Mutating a nanobody against RecQ-mediated genome instability protein 2

The starting design is a nanobody (VHH) that lies against strands and neighbouring loops of RecQ-mediated genome instability protein 2 from Acanthomorphata, using its framework as well as its CDRs. All structures and changes in binding here are predictions, not measurements. Residues are numbered sequentially along each chain, not by an antibody scheme.

Target sequence: MNTATGERKRPPPVKVLSGQLRTAKENRGKADSGDGWSVKLGKGRSLAVSLVWMQGTVVEVQIDRNTVLLMDETGTFGVQGVNSIPKGKPCLSQGKYVMVMGVILAVSPEPVIRAVKMADLSELAALHRRMWKLEVEELQQLLA

Starting nanobody: EVQLVESGGGLVQAGGSLRLSCVASGINANLNYMAWYRQPPGNERDWVATIIRGYIQYADSVKGRFTVSRDNAKNTLYLQMNSLEPEDTATYYCWDRYRNIWGQGTLVTVSS

Here is the predicted structure of the unmutated complex.
């Protein structure tokens, strides 16, 4: 943990699957470091998370065009605020495969994140989809 | 307004099968954005499966044993549960994600 005085280094986004978010616990109480979340990694381990990195297939684009629903190997999750991404969003339509980085807003009954970045991975979607769970597992093992 | 009613729960021995039904009624009812959840006794509600249009995903604990299907003509969502284990004992709920509406649930008890 960084507890150094002076400069505080922001940790990189944590790669997660939607199912891991669904069982996450919000760190309620004082806003000591804001609204943190504890994500369970299995085998009794957990990880504190502030930003997440996720991938999924677009299964629905809401009428307001600002919210999309994605599906990964472990379930669905909502992505809000796609029109507020500073560098813009990709073209979003049903069937596209995307990556998203964002802040957790809710975890139950279905996870919801606020988008910070998005990218279209559709050109090599089959490869990205096949590798994503491995990428998640590799990063989480390094952080445990 | 849309209403969801689950049925088909009951007592079954381990290794057995049950099929749950969730009937959606009301004006503009449809089954495009549905999920199954379950609440084991004394525990929080757990996700089981989701069907969004043609996309389906299952919780790891039920993959290969449970199958979601729907009959749009009957406005009915099904959960076929095979190879049941005592850990599957729970009240099962269907959820209309689009409208954020839950059914009242149907109890499944799996005895060893």
């Amino acid at each position: 943990m960084n507890t150094a005085t002076g400069e505080r280094k922001r940790p990189p986004p944590v790669k997660v699957l939607s199912g891991q978010l669904r069982t996450a616990k919000e760190n309620r109480g004082k806003a000591d470091s804001g609204d943190g979340w504890s994500v369970k990694l299995g085998k009794g381990r957990s990880l504190a998370v502030s930003l997440v990195w996720m991938q999924g297939t677009v299964v629905e684009v809401q009428i307001d065009r600002n919210t999309v629903l994605l599906m990964d190997e472990t379930g669905t999750f909502g992505v809000q605020g796609v029109n507020s991404i500073p560098k813009g969003k990709p073209c979003l339509s049903q069937g596209k495969y995307v990556m998203v980085m964002g802040v957790i807003l809710a975890v139950s009954p279905e996870p919801v994140i606020r988008a910070v970045k998005m990218a279209d991975l559709s050109e090599l979607a089959a490869l990205h989809r096949r590798m994503w769970k491995l990428e998640v597992e590799e990063l989480q093992q390094l952080l445990a | 307004e849309v209403q969801l009613v689950e049925s088909g729960g009951g007592l079954v021995q381990a290794g057995g099968s049950l099929r749950l039904s969730c009937v959606a009624s009301g004006i503009n009812a449809n089954l495009n954005y549905m999920a199954w959840y379950r609440q084991p006794p004394g525990n929080e509600r757990d996700w089981v499966a989701t069907i969004i249009r043609g996309y389906i995903q299952y919780a790891d604990s039920v993959k290969g044993r449970f199958t979601v299907s729907r009959d749009n003509a009957k406005n009915t969502l099904y959960l076929q549960m095979n190879s049941l284990e005592p850990e599957d004992t729970a009240t099962y709920y269907c959820w209309d994600r689009y409208r954020n509406i839950w059914g009242q649930g149907t109890l499944v008890t799996v005895s060893s």

The binder's CDR2 covers a hydrophobic patch on the strands, with I52, Y55 and Q57 spread over target V59, L69 and M71. Beside it, binder Y33 and R53 converge on target E60. In CDR3, W95 rests on the target's P109–E110 loop and R97 pairs with that glutamate. From the framework, Y37 and W102 also meet target P109, W47 lies on target R22, T74 and G75, and E44 forms a salt bridge to target K25. Each mutant is made from, and compared with, the parent sequence, meaning the best design so far.

1. G54K adds a side chain to a CDR2 glycine that has no consistent contact with the target. Checked in silico, it looks like an upgrade, and K54 enters the parent sequence. The lysine finds no lasting partner either, and binder Y55 loses its packing on target T57, so the contacts do not explain the gain.

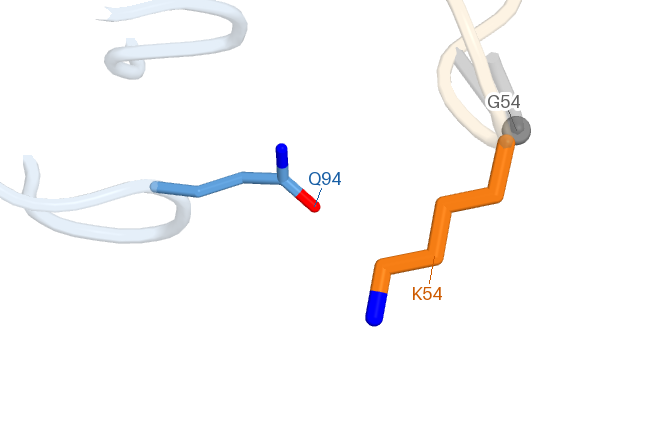
G54K near target Q94, with the old residue in gray, the new side chain in orange and target residues in blue. These views use one predicted model apiece and draw its polar contacts as dashes; the text follows the consensus of the predictions, so the two can differ.

2. R53N replaces the CDR2 arginine that forms a salt bridge with target E60. With it introduced, predicted affinity holds steady, and the parent keeps R53. The asparagine hydrogen-bonds to target E60 and the backbone of V59, which plausibly makes up for the lost charge pair.

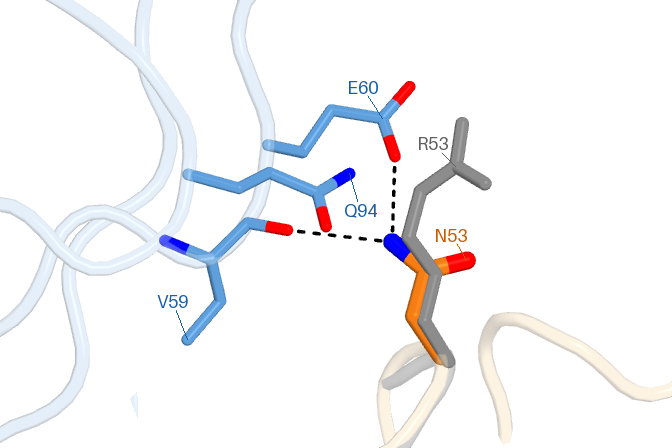
R53N beside target V59, E60 and Q94.

3. R53Y trades the same partner of target E60 for an aromatic ring. This mutant is predicted to grip the target less well and is dropped. Tyrosine merely packs against the glutamate. Taken with the asparagine, this suggests that the position needs a polar bond to the target, though not necessarily a charge.

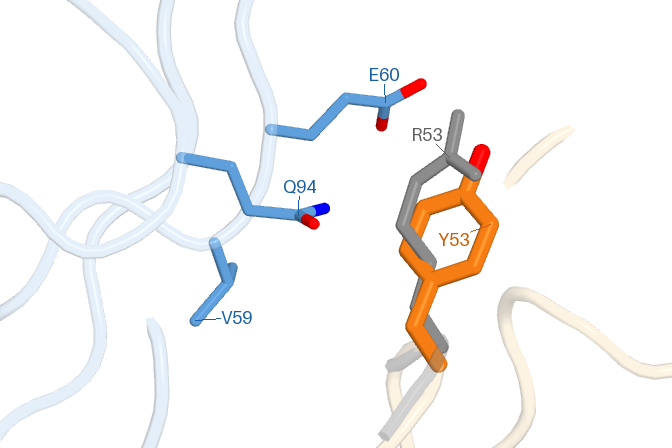
R53Y beside target V59, E60 and Q94.

4. Y33P removes the CDR1 tyrosine that lies against target E60 and hydrogen-bonds to it. The substitution sharply reduces predicted affinity. Proline makes no stable contact, and binder K63 loses its hydrogen bond to the backbone of target E73. Besides abandoning the glutamate, proline may distort the local backbone.

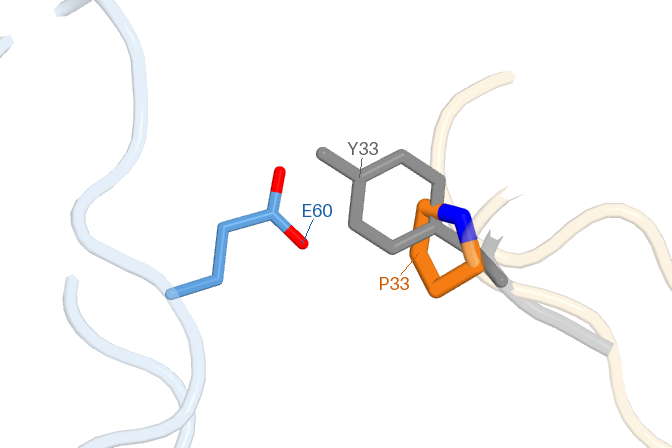
Y33P next to target E60.

5. T50G strips the side chain from a CDR2 threonine that only grazes target M71 and T76. Relative to the parent sequence, computed affinity is far lower. The mutant cannot be placed reliably on the target, so there are no new contacts to interpret. The threonine may matter mainly in supporting the shape of CDR2.

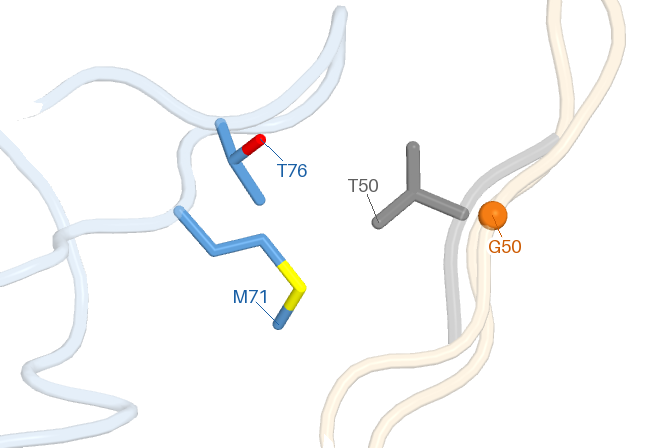
T50G with target M71 and T76.

6. Y55M changes the CDR2 tyrosine that rests on target V59, M71 and Q94 and hydrogen-bonds to the backbone of G95. In silico, this looks like a downgrade. Methionine retains only target V59, and the bond from binder K63 to target E73 goes too. A flexible chain probably covers this patch less well than a broad ring.

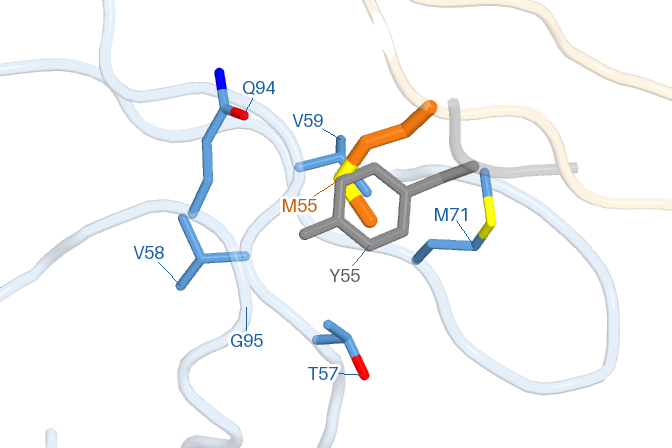
Y55M among target T57, V58, V59, M71, Q94 and G95.

7. I56T puts a smaller, polar residue at a CDR2 position that just brushes target M71. With it in place, modelled affinity falls. Threonine brushes the same methionine, so the contacts offer no explanation, although the isoleucine might help hold its neighbours in position.

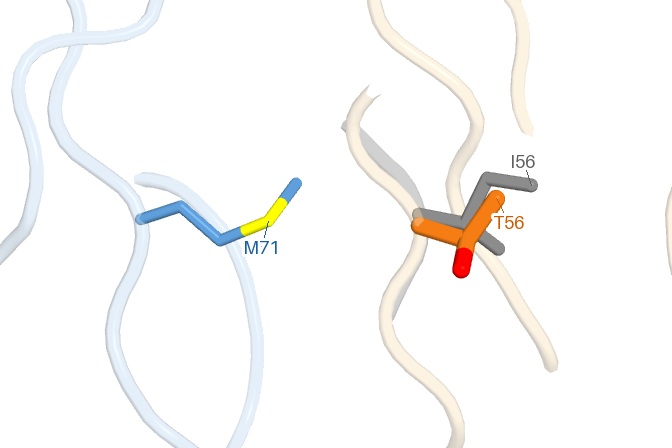
I56T near target M71.

8. Y55I substitutes a branched aliphatic side chain for the tyrosine contacting target V59, M71, Q94 and G95. The binder is expected to hold the target less tightly, and Y55 stays. Isoleucine keeps target V59 and M71 but misses Q94 and G95. Binder I52 also slips off target V59, while binder Q57 and K63 lose contacts with target E73. Hydrophobicity alone seems insufficient here.

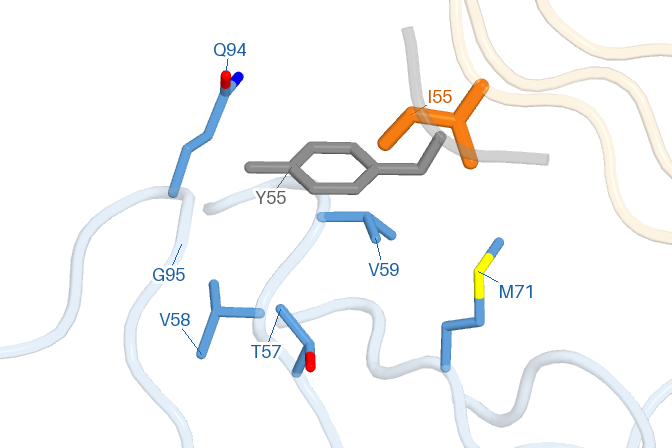
Y55I among target T57, V58, V59, M71, Q94 and G95.

9. W95M replaces the CDR3 tryptophan lying against target P109 and E110. The mutation greatly reduces computed affinity and leaves no trustworthy binding geometry. Proline rings pack well on aromatic faces, so the indole likely gives this target loop a platform that methionine cannot.

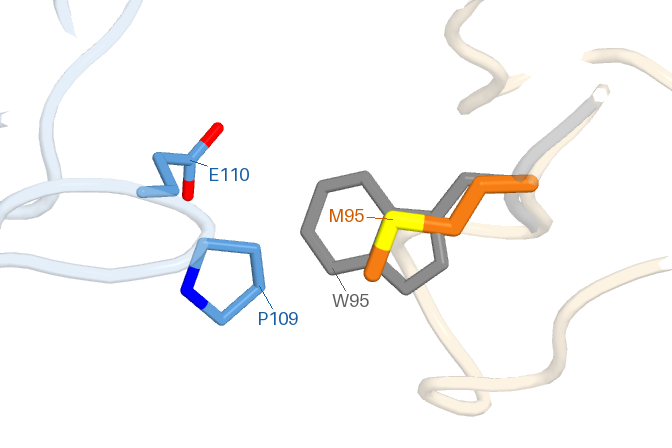
W95M laid onto the parent's pose, with target P109 and E110.

10. Q57T shortens the CDR2 glutamine that touches target M71 and E73 and hydrogen-bonds to the backbone of D72. Predicted affinity is higher than the parent's, and the mutation is carried forward. The threonine sits against target M71 and G75, and binder Y37 gains a hydrogen bond to target R22. A compact side chain may let the nanobody settle better against this turn, outweighing the lost backbone bond.

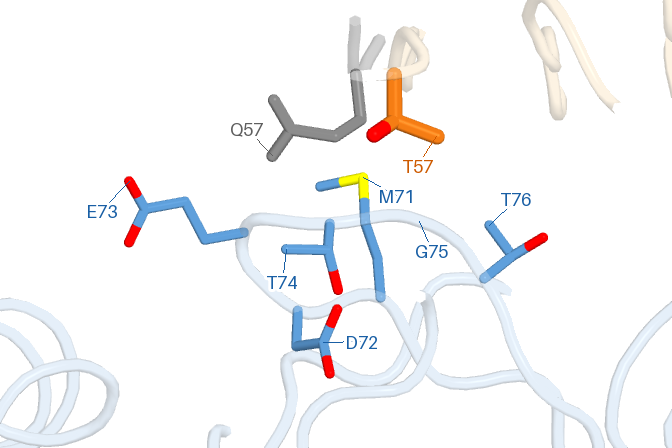
Q57T against target M71, D72, E73, T74, G75 and T76.

11. Y33R puts a positive charge where the CDR1 tyrosine packs and hydrogen-bonds with target E60. By computation it looks like an upgrade, and R33 joins the parent sequence. Arginine preserves the packing and forms a salt bridge to the glutamate, the likeliest source of the gain. Elsewhere, binder Y98 comes against target R65, while binder R97 stops packing on target E110 but keeps their salt bridge.

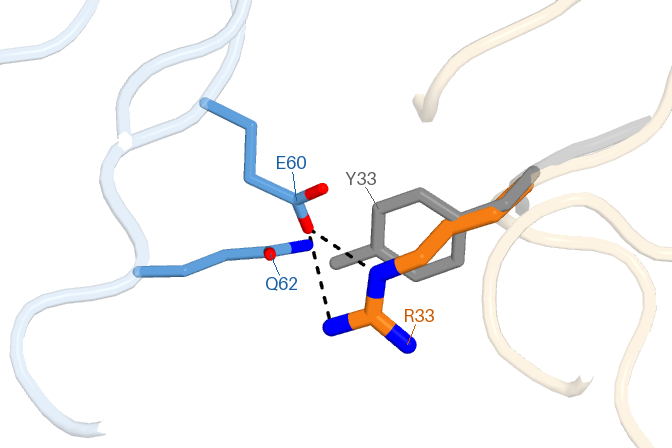
Y33R with target E60 and Q62.

12. R97S cuts back the CDR3 arginine that lies on target L69 and pairs with E110. With serine introduced, predicted affinity falls steeply. The new residue has no persistent contact, presumably being too short to reach. Binder R33 picks up target L69 and binder I52 picks up target T76, but these evidently do not compensate.

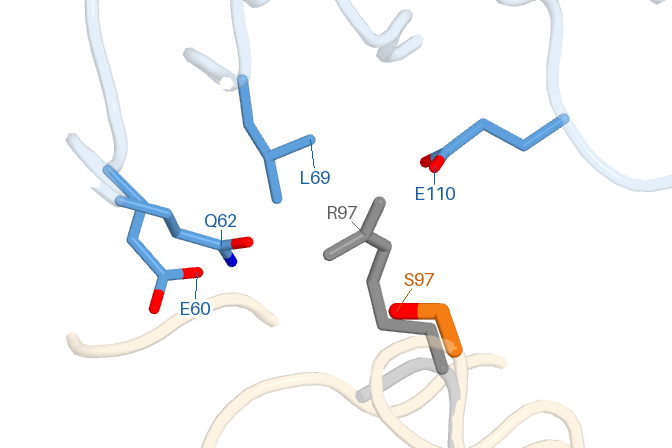
R97S with target E60, Q62, L69 and E110.

13. R97I offers a purely hydrophobic replacement for the same arginine spanning target L69 and E110. The modelled grip is much worse, and no dependable arrangement of the complex emerges. Isoleucine might suit the leucine, but it has neither the length nor the charge to engage the glutamate as arginine does.

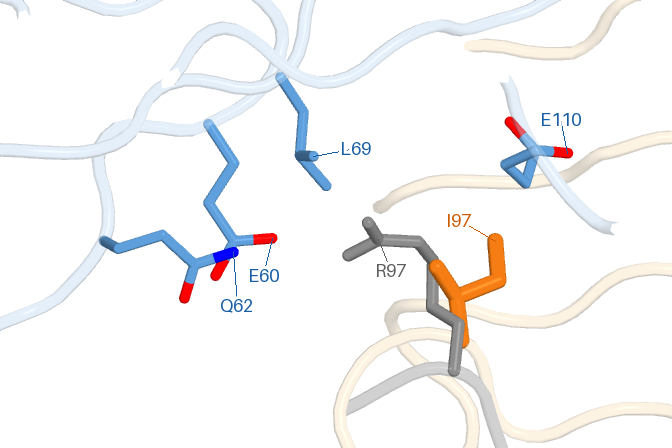
R97I with target E60, Q62, L69 and E110.

14. I52V trims a carbon from the CDR2 isoleucine seated on target V59 and L69. The substitution enhances predicted affinity and becomes part of the parent sequence. Valine keeps those contacts and also meets target E60. The smaller branch probably allows a closer fit against the strand while remaining hydrophobic.

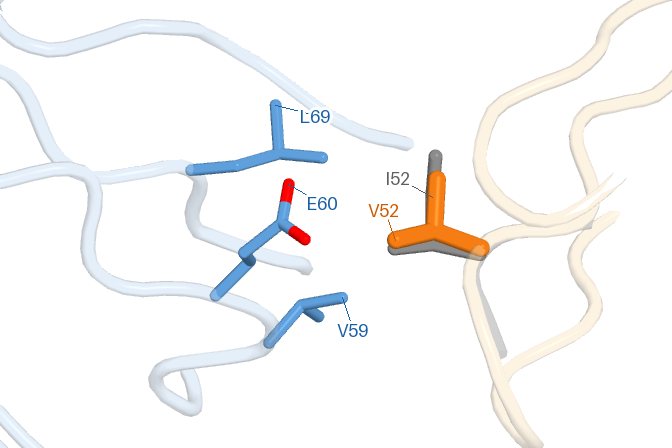
I52V against target V59, E60 and L69.

15. R97K keeps the charge of the arginine that contacts target L69 and E110 but changes its shape. Against the parent sequence, computed affinity is much lower. Lysine packs on target E110 and retains the salt bridge, yet leaves L69. Binder Y37 loses its bond to target R22, and binder Y98 loses its packing on target Q62 and its backbone hydrogen bond to R65. Charge alone is apparently not enough.

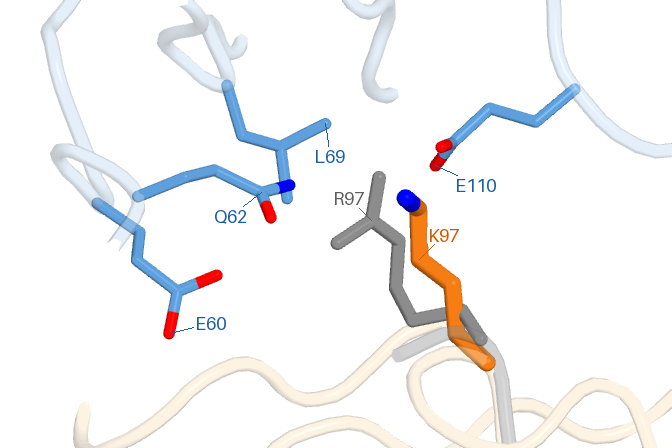
R97K with target E60, Q62, L69 and E110.

16. R97H swaps that arginine, still on target L69 and E110, for a shorter, mostly neutral ring. Checked in silico, it looks like a major downgrade. Histidine touches both target residues, but a hydrogen bond replaces the salt bridge, and binder Y98 lets go of target Q62 and R65. Of the residues tried, only arginine combines the leucine contact with the salt bridge, and it may also help position its CDR3 neighbour.

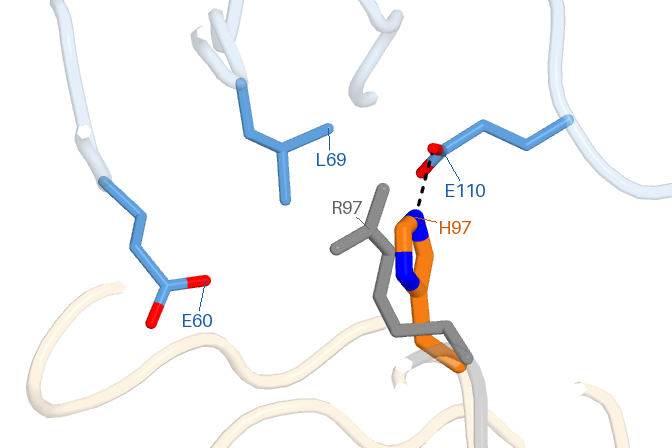
R97H with target E60, L69 and E110.

17. T50P places a proline at the CDR2 threonine that now only skims target T76. With it introduced, predicted affinity drops heavily, and the binder's placement becomes uncertain. Glycine and proline are both poor strand formers, so their shared outcome fits a structural role for the threonine.

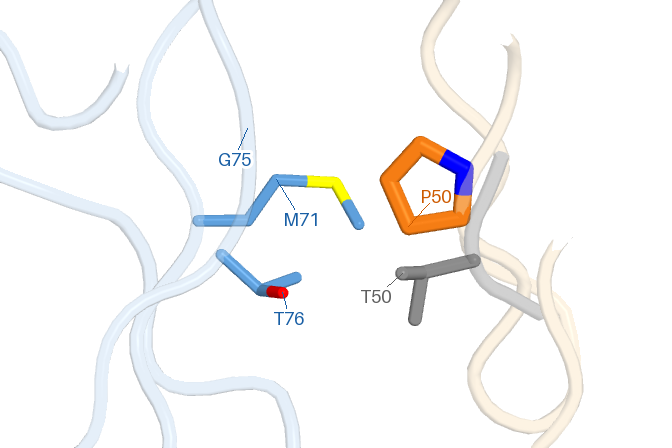
T50P with target M71, G75 and T76.

18. Y55H puts a smaller, more polar ring in place of the tyrosine covering target V59, M71 and Q94. This mutant is predicted to grip far more weakly and is not kept. Histidine holds target V59 and M71 but not Q94. Binder V52 loses target E60, and binder Y98 loses target Q62 and its backbone bond to R65. Every replacement tried for Y55 gives up target Q94, suggesting that the tyrosine's reach matters.

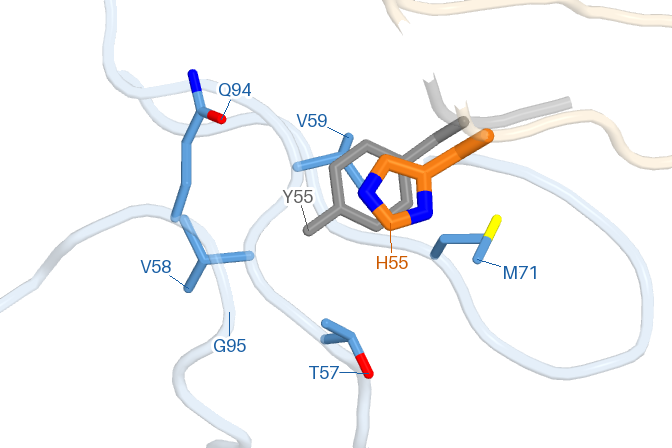
Y55H among target T57, V58, V59, M71, Q94 and G95.

The best design carries Y33R, I52V, G54K and Q57T. It is predicted to bind far better than the starting nanobody, with a confidently modelled interface.

Final nanobody: EVQLVESGGGLVQAGGSLRLSCVASGINANLNRMAWYRQPPGNERDWVATIVRKYITYADSVKGRFTVSRDNAKNTLYLQMNSLEPEDTATYYCWDRYRNIWGQGTLVTVSS

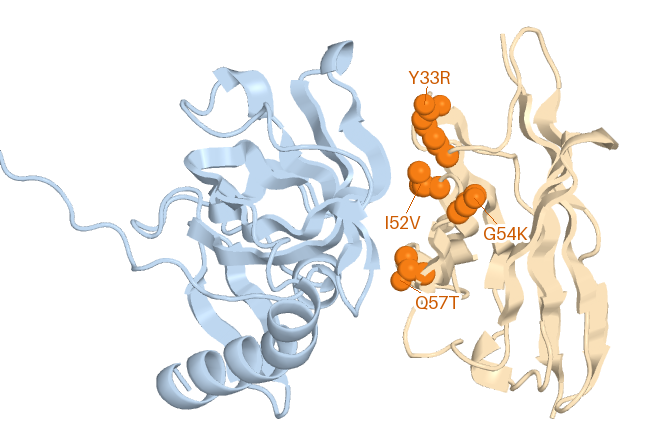
The final complex, with the target in pale blue, the binder in pale orange and side chains that differ from the start as orange spheres.

The predictions favor a binder that covers the target's V59, L69 and M71 patch closely and answers the flanking glutamates with arginines. For target E60, that means arginine at binder position 33 and a polar partner at 53, either arginine or asparagine. Over the patch, compact valine at 52 and threonine at 57 are preferred, alongside a full tyrosine at 55 that extends to target Q94. The target's P109–E110 loop is best served by tryptophan at binder position 95 and by arginine at 97, which also reaches target L69. Lysine at 54 is favored for no visible reason, and the framework contacts from Y37, E44, W47, K63 and W102 persist but are untested by mutation.

On the binder, the predictions argue against proline at 33, glycine or proline at 50, tyrosine at 53, threonine at 56, and smaller substitutes for Y55, W95 or R97, even ones that preserve the hydrophobicity, ring or charge of the original.